The target was a DUF503 domain-containing protein from Eisenbacteria bacterium. Its binding site spanned several strands, carrying both charged and hydrophobic side chains, and the neighbouring loops.

Target sequence: MFYAVGRLDLQIPGSQSLKEKRSVIGALKARLAQRLHCAVAEVDHQDLLQRSALGVAFVVSGPAAGANALEAARREVEQDPRAWVIDFATHVAALGDESSQWSWEDDEENG

Starting design, an 86-residue minibinder: MKEKLIKALKKFLEEVKKDGFESRDAKSLYKAARNAVRKLKEGKNEEMVLSALKQTLEEMKDYLPKKFDKQIEELEKLVEELEKEQ

Modelled complex:
């Protein structure tokens, strides 16, 4: 099983209020969730008038599917003329590839 | 005038980056201003780019050290002058 996560750093250049920004961000979140079936949340810059960061997450069958899902998310946001994608950080990994777990040492090695 | 603004913006952004960021929001405003340099060089949507840059600079006064306020105000004046040429 693989997961794909991304952070879309957004600018809403026409926004002159937090209300206007939230309207655009709300539409983007709804469209991403509806069209791509991804988890989506605003993860930073809630107090800036024209900046936001959206986190997206996918469960996928392989690394290529993860990359494709993330690119689809970027394209979906880029189609909205009210938003500029100014940075996009991504990560695709297999669940269970993390380095070793702490393990309990067994006393039986003595015998 | 555009070239003068781009040059002044680039110098300002280098100084801000060298000084460091006290918050994620300060860094985000830096990224927005950097994006404005890129968009001005592209020459598309200049009215929107200048409006967004002006808002970004005004917000920077609240998030960057006060030593940058005079330089920010000088940049705002350059933006306003270029807006009048549009």
């Amino acid at each position: 099983m693989f997961y794909a996560v991304g952070r879309l750093d957004l600018q809403i250049p026409g926004s002159q209020s937090l209300k206007e920004k939230r309207s655009v961000i709300g539409a983007l979140k709804a469209r991403l969730a509806q069209r791509l079936h991804c988890a989506v949340a605003e993860v930073d810059h809630q107090d800036l008038l024209q900046r936001s960061a959206l986190g997206v997450a996918f469960v996928v069958s392989g690394p290529a599917a993860g990359a494709n899902a993330l690119e689809a998310a970027r394209r979906e946001v880029e189609q909205d003329p009210r938003a500029w994608v100014i940075d996009f950080a991504t990560h695709v990994a297999a669940l269970g590839d993390e380095s070793s777990q702490w393990s309990w040492e067994d006393d039986e090695e003595n015998g | 005038m555009k070239e003068k603004l781009i040059k002044a913006l680039k110098k300002f952004l280098e100084e801000v980056k060298k000084d460091g960021f006290e918050s994620r929001d300060a860094k985000s405003l830096y990224k927005a201003a950097r994006n404005a340099v890129r968009k001005l060089k592209e020459g598309k949507n200049e009215e929107m780019v200048l409006s967004a840059l002006k808002q970004t600079l005004e917000e920077m006064k609240d998030y960057l050290p006060k030593k940058f306020d005079k330089q920010i105000e000088e940049l705002e004046k350059l933006v306003e002058e270029l807006e009048k040429e549009q």

All structures and changes in binding described here were computed, and none was checked by experiment.

The binder met the target with two helices. Helix 2 ran from the target's Asp44 and His45, past Arg51, Asp9 and Asp87, to Ile86 and Trp84. Helix 3 lay against the target's Pro13 and Trp84 at one end and its loop of Leu48, Leu49 and Gln50 at the other. Each variant was made from, and compared with, the current lead, meaning the best design up to that point.

## Variant 1: positions 31 and 32

The binder received leucine in place of Lys31 and asparagine in place of Ala32. The lysine had formed salt bridges with the target's Asp9 and Asp87, while the alanine only grazed Gln11, Arg51 and Ile86.

The pair was predicted to diminish binding sharply and was dropped. No reliable bound structure emerged. Losing the salt bridges was a plausible cause, although the asparagine could also have contributed.

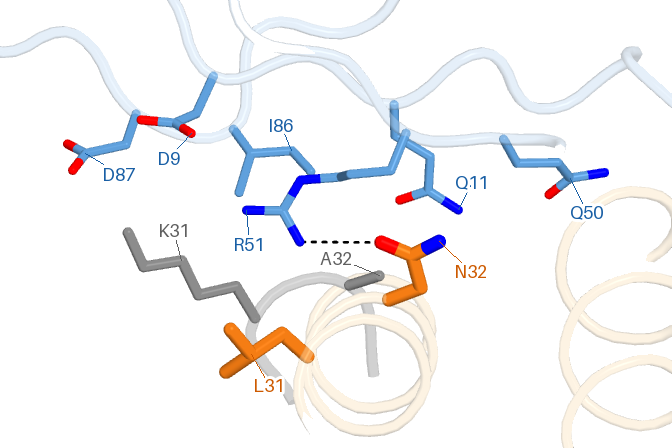
Leucine in place of Lys31 and asparagine in place of Ala32, with old side chains gray, new ones orange, and target residues including Asp9, Gln11 and Asp87 blue. Dashes in these pictures mark polar contacts in a single prediction; the description keeps to bonds found in a majority of the models.

## Variant 2: positions 52 and 59

Helix 3 took histidine in place of Ala52 and leucine in place of Glu59. The alanine had rested on the target's Pro13 and Trp84. The glutamate had lain against target Leu49 and hydrogen-bonded to its backbone.

This variant was predicted to bind far more weakly, and its placement on the target was uncertain. Histidine may have been too bulky, and a leucine side chain could not supply the hydrogen bond.

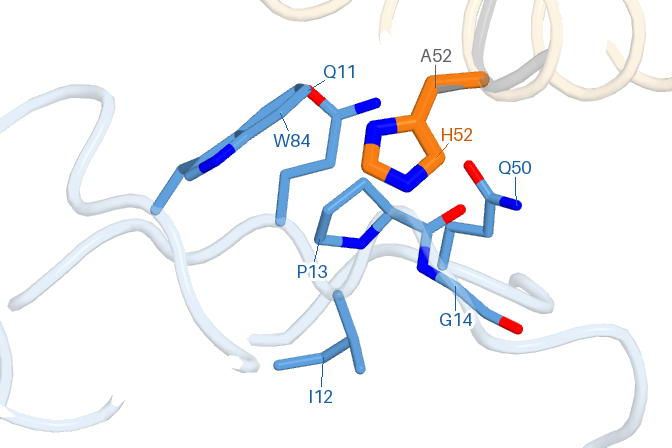
Histidine in place of Ala52, overlaid on the earlier design's pose near target Pro13 and Trp84.

## Variant 3: position 56

The only replacement was tyrosine in place of the binder's Thr56, which had just brushed the target's Gln11.

It was expected to hurt badly, and the complex could not be modelled with confidence. A light contact need not mean spare room, and the large ring probably did not fit.

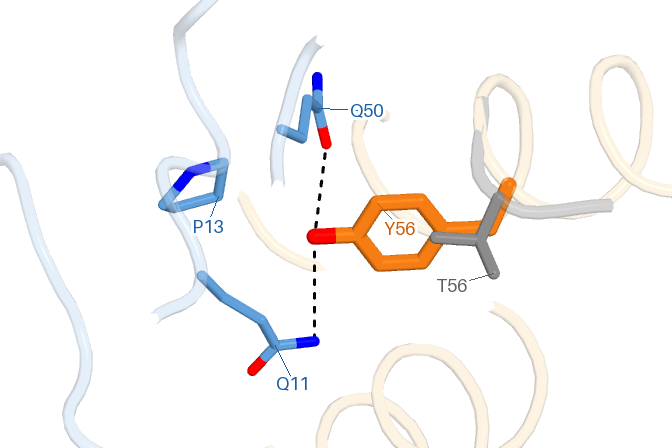
Tyrosine in place of Thr56, beside target Gln11, Pro13 and Gln50.

## Variant 4: positions 25 and 27

Helix 2 received asparagine in place of Asp25 and glutamate in place of Lys27. The aspartate had hydrogen-bonded to the target's His45 and touched its Leu48, while sitting near the like-charged Asp44. The lysine had no lasting target contact.

Predicted binding was about the same, so the starting design remained the current lead. Asn25 kept the His45 and Leu48 contacts and added a hydrogen bond to target Asp47. Elsewhere, binder Arg34 gained a salt bridge with target Asp87, and binder Glu59 lost its packing against target Leu49. These gains and losses may have cancelled.

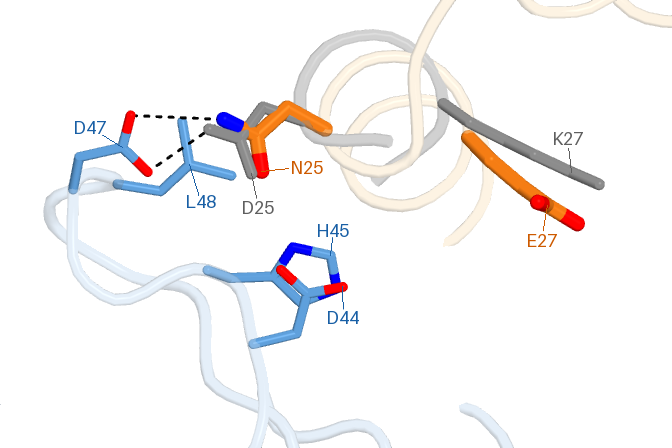
Asparagine in place of Asp25 and glutamate in place of Lys27, with target Asp44, His45, Asp47 and Leu48.

## Variant 5: positions 32 and 52

This binder had glycine in place of Ala32 and lysine in place of Ala52. The first alanine had skimmed the target's Gln11, Arg51 and Ile86, and the second had sat against Pro13 and Trp84.

The replacements were expected to reduce affinity greatly, and no dependable binding arrangement was found. Glycine can destabilise a helix, and lysine brought a long, charged chain to a hydrophobic spot. Either could have been responsible.

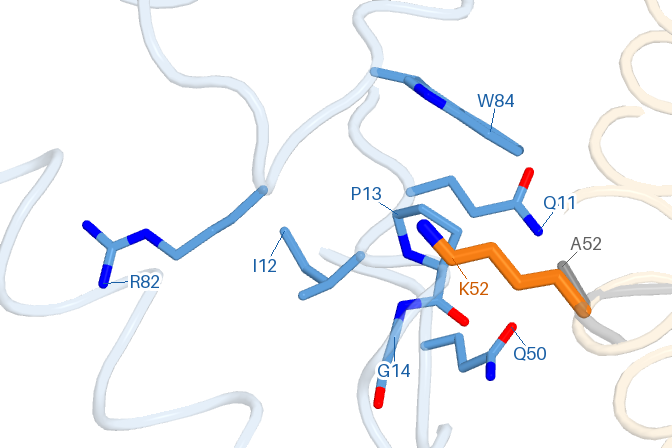
Lysine in place of Ala52, overlaid on the earlier design's pose near target Pro13, Arg82 and Trp84.

## Variant 6: positions 35 and 48

The binder took phenylalanine in place of Asn35, which had touched the target's Ile86, and leucine in place of Met48, which had touched its Pro13 and Trp84.

Together they were predicted to boost binding, and this variant became the current lead. Phe35 covered both Trp84 and Ile86, while the binder's new Leu48 kept the methionine's partners. An aromatic ring likely suited this hydrophobic patch better than a polar amide, though neither replacement was tested alone.

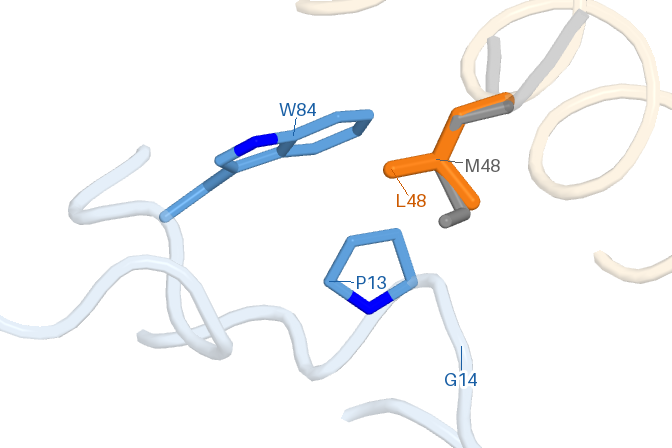
Leucine in place of the binder's Met48, beside target Pro13, Gly14 and Trp84.

## Variant 7: position 31

Leucine in place of the binder's Lys31 now appeared alone. The lysine had paired with the target's Asp9 and Asp87, although it also lay near the positive Arg7.

The replacement was expected to reduce affinity and was not kept. Leucine made only glancing contact with target Asp9, Ile86 and Asp87. The salt bridges were apparently worth more than relief from any repulsion by Arg7.

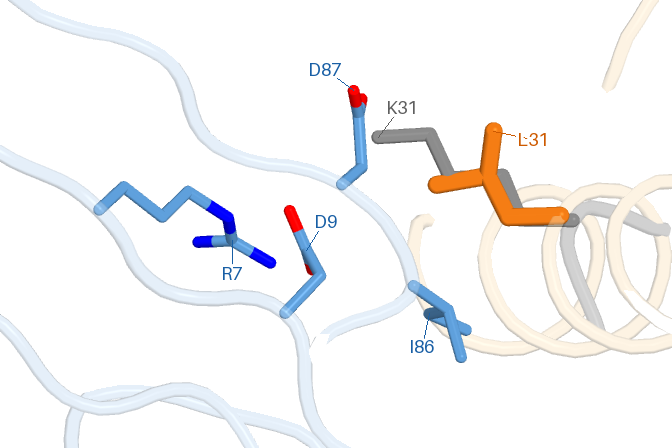
Leucine in place of Lys31, among target Arg7, Asp9, Ile86 and Asp87.

## Variant 8: positions 32 and 55

Next the binder received phenylalanine in place of Ala32 and threonine in place of Gln55. The alanine had scarcely reached the target's Gln11, Arg51 and Ile86, and the glutamine had leaned on Gln50.

The variant was predicted to bind more tightly and became the current lead. Phe32 settled against target Gln11, Trp84 and Ile86, and Thr55 touched target Leu49 as well as Gln50. Binder Lys31 also gained contact with Ile86. The ring plausibly filled space that alanine had left empty, while threonine may have fitted the loop more closely.

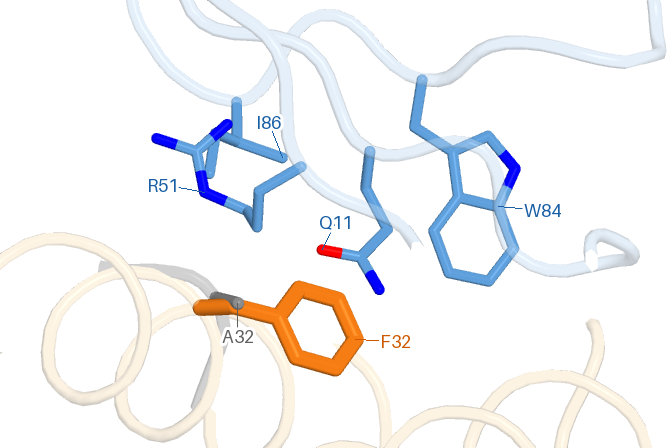
Phenylalanine in place of Ala32, with target Gln11, Arg51, Trp84 and Ile86.

## Variant 9: positions 25 and 55

Asparagine in place of the binder's Asp25 came with arginine in place of Thr55. The aspartate had contacted the target's His45 and Leu48 near Asp44, and the threonine had rested on its Leu49 and Gln50.

A large drop in affinity was predicted. Asn25 again added a hydrogen bond to target Asp47, but Arg55 retained only Gln50, and binder Glu59 lost a contact with target Leu48. Because the asparagine had been tolerated in variant 4, arginine was the likelier cause.

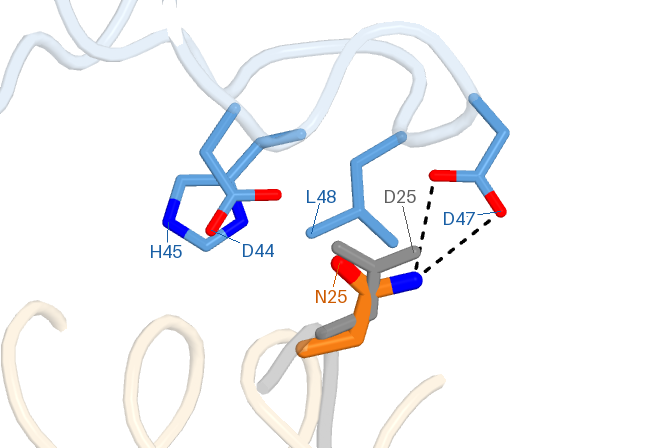
Asparagine in place of Asp25, near target Asp44, His45, Asp47 and Leu48.

## Variant 10: positions 24 and 25

Helix 2 carried serine in place of Arg24 and asparagine in place of Asp25. The arginine had lain against the target's Asp44 in a salt bridge. The aspartate, also near Asp44, had touched target His45 and Leu48.

The pair was expected to make little difference and was not adopted. Ser24 hydrogen-bonded to Asp44, and Asn25 kept the His45 and Leu48 contacts. Removing an attraction and a repulsion at the same target residue may have balanced out.

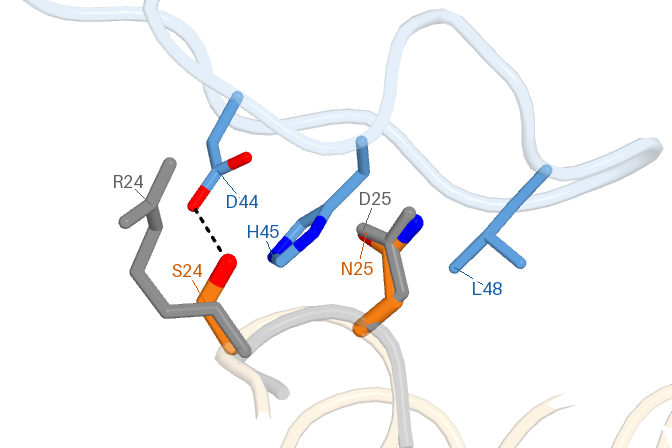
Serine in place of Arg24 and asparagine in place of Asp25, with target Asp44, His45 and Leu48.

## Variant 11: positions 32 and 55

The binder had alanine in place of Phe32 and asparagine in place of Thr55. The ring had covered the target's Gln11, Trp84 and Ile86, and the threonine had met Leu49 and Gln50.

These replacements were predicted to diminish binding. Alanine hardly reached the target, and Asn55 touched only Gln50. Binder Ala52 regained target Trp84, but binder Lys31 and Glu59 lost their packing against target Ile86 and Leu48, respectively. Undoing the closer fit of variant 8 was the likely cost.

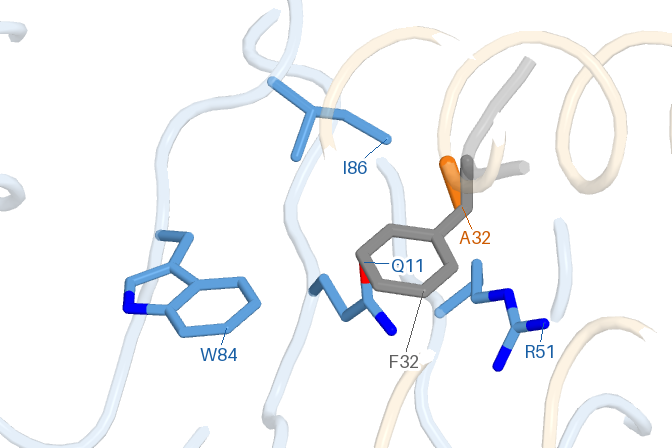
Alanine in place of Phe32, facing target Gln11, Arg51, Trp84 and Ile86.

## Variant 12: positions 32 and 59

Leucine in place of the binder's Phe32 was combined with asparagine in place of Glu59. The phenylalanine had contacted target Gln11, Trp84 and Ile86. The glutamate had lain along target Leu48 and Leu49, hydrogen-bonding to the latter's backbone.

The combination was expected to hurt severely, and it gave no trustworthy model of the complex. Leucine may have filled the ring's space poorly, and asparagine may have been too short to reach the loop.

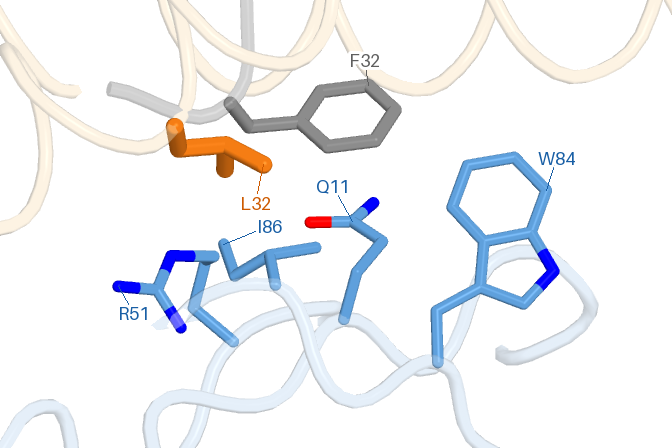
Leucine in place of Phe32, with target Gln11, Arg51, Trp84 and Ile86.

## Variant 13: positions 32 and 59

Here the binder took alanine in place of Phe32, the ring against target Gln11, Trp84 and Ile86, and aspartate in place of Glu59, the partner of target Leu48 and Leu49.

It was predicted to bind much more weakly. Ala32 made only faint contacts, and binder Lys31 shifted its packing from target Ile86 to Asp87. Asp59 just grazed target Leu48 and lacked the backbone hydrogen bond. Since aspartate kept the charge, and variant 11 had suffered less with the same alanine, side-chain length at position 59 probably mattered.

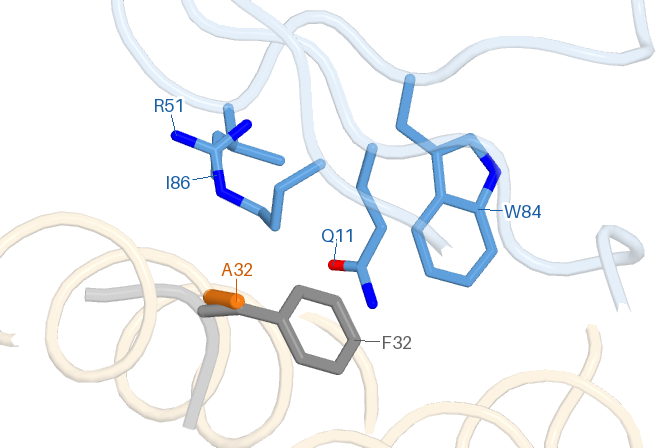
Alanine in place of Phe32, near target Gln11, Arg51, Trp84 and Ile86.

## Variant 14: position 55

Arginine in place of the binder's Thr55, which had sat against target Leu49 and Gln50, was tried by itself.

This was expected to reduce affinity sharply. The arginine lay against target Gln16 instead, and binder Glu59 again lost contact with target Leu48. The long, charged chain seemed to unsettle the fit along this loop, and its effect was enough to account for variant 9.

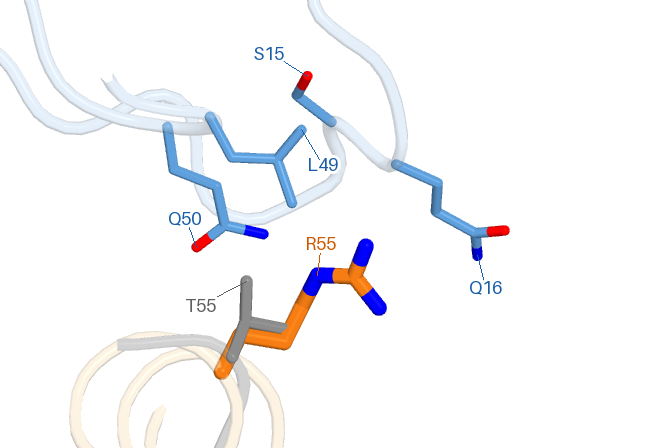
Arginine in place of Thr55, with target Ser15, Gln16, Leu49 and Gln50.

## Variant 15: positions 48 and 59

Helix 3 received tryptophan in place of both Leu48 and Glu59. The leucine had touched target Pro13 and Trp84, and the glutamate had held the target's own Leu48 and Leu49.

Far weaker binding was predicted, with no convincing bound arrangement. The large rings may have crowded the helix away from the target, and the glutamate's hydrogen bond was given up too.

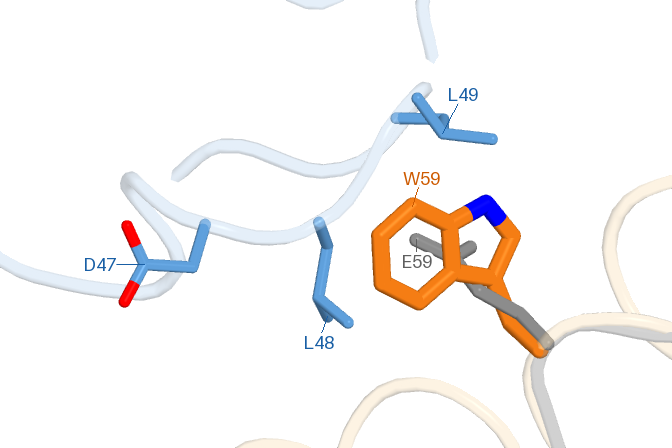
Tryptophan in place of Glu59, overlaid on the earlier design's pose beside target Asp47, Leu48 and Leu49.

## Variant 16: positions 29 and 35

The binder carried methionine in place of Leu29, which had rested on target Leu48, and tyrosine in place of Phe35, which had covered target Trp84 and Ile86.

The pair was predicted to diminish binding greatly. Tyr35 kept the same partners, but Met29 moved onto target Arg51. Binder Thr56 also engaged Arg51, while binder Ser28 lost its hydrogen bonds to target His45 and Arg51. This rearrangement may have been the problem, although a cost from tyrosine's hydroxyl could not be excluded.

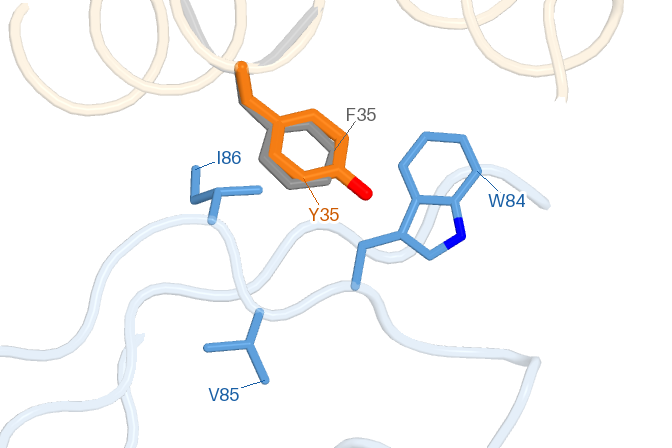
Tyrosine in place of Phe35, with the old binder overlaid on the new pose near target Trp84, Val85 and Ile86.

## Variant 17: position 28

The single replacement was glycine in place of the binder's Ser28. The serine had touched target His45 and hydrogen-bonded to both His45 and Arg51, with a further backbone hydrogen bond to Arg51.

It was expected to enhance affinity, and the variant became the current lead. Gly28 kept only the backbone bond, while binder Lys31 gained packing against target Asp9. Removing the side chain may have let the helix sit closer, but the contacts alone did not explain the gain.

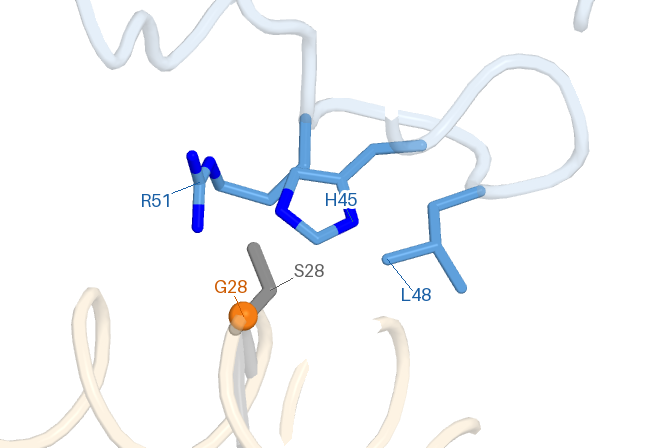
Glycine in place of Ser28, beside target His45, Leu48 and Arg51.

## Variant 18: positions 35 and 48

The binder took isoleucine in place of Phe35 and arginine in place of Leu48. Both old residues had touched the target's Trp84, with the phenylalanine also on Ile86 and the leucine on Pro13.

The replacements were expected to hurt a great deal, and the binder could not be placed reliably. Arginine brought charge to a hydrophobic patch, and branched isoleucine probably covered it less well than a flat ring.

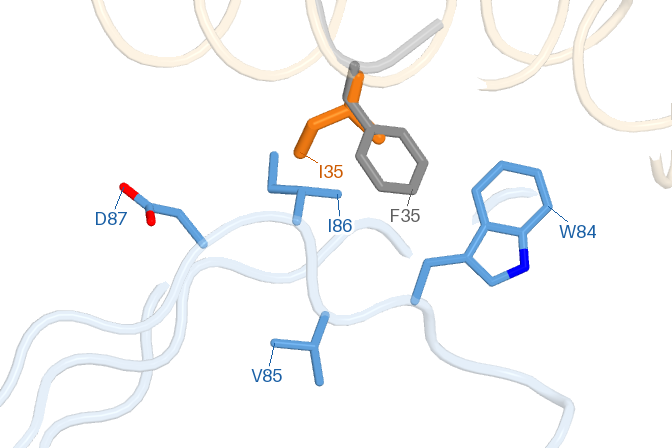
Isoleucine in place of Phe35, overlaid on the earlier design's pose near target Trp84 and Ile86.

## Variant 19: positions 25 and 52

Tyrosine in place of the binder's Asp25 accompanied threonine in place of Ala52. The aspartate had contacted target His45 and Leu48, and the alanine had sat on target Pro13.

This variant was predicted to bind far more weakly, again without a dependable structure, and was set aside. Either larger side chain might have crowded the interface.

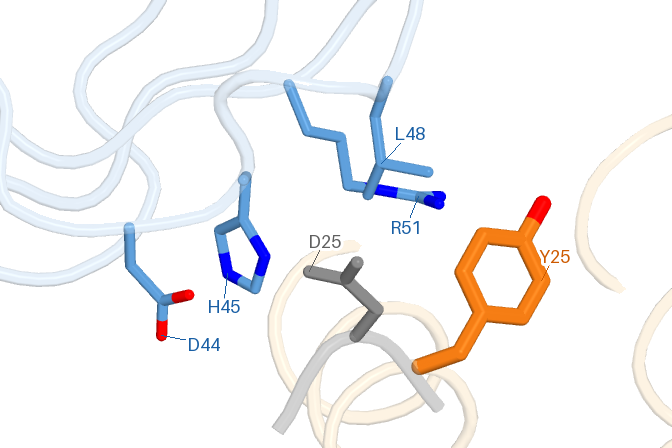
Tyrosine in place of Asp25, with target Asp44, His45, Leu48 and Arg51.

## The resulting design

The best design overall was variant 17, which was predicted to bind far more tightly than the start and had a confidently modelled interface. It carried Phe35 and Leu48 from variant 6, Phe32 and Thr55 from variant 8, and Gly28.

Final sequence: MKEKLIKALKKFLEEVKKDGFESRDAKGLYKFARFAVRKLKEGKNEELVLSALKTTLEEMKDYLPKKFDKQIEELEKLVEELEKEQ

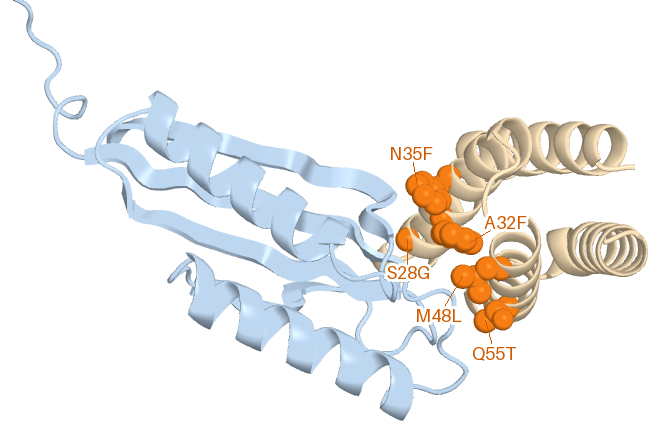
The whole final complex, with the target pale blue, the binder pale orange, and side chains that differ from the start as orange spheres.

## What this target wants from a binder

The predictions favored hydrophobic cover over the target's Trp84, Ile86 and Pro13, supplied by phenylalanines at binder positions 32 and 35, leucine at 48, valine at 49 and a small alanine at 52. Beside that patch, they favored lysine at 31 to pair with the target's Asp9 and Asp87.

Along the target's loop from Leu48 to Gln50, the preferred binder had leucine at 29, a compact threonine at 55, the unchanged tyrosine at 63, and a glutamate at 59 long enough to reach the backbone. Glycine was favored over serine at 28, facing target Arg51. Binder positions 24 and 25 tolerated neutral polar residues together.

The clearest things to avoid, each predicted to weaken binding on its own, were leucine at binder position 31, arginine at 55 and tyrosine at 56. The predictions also went against every variant that enlarged Ala52, replaced Glu59, removed either phenylalanine, or put tryptophan or arginine at 48, although those lessons came from paired replacements and were less certain.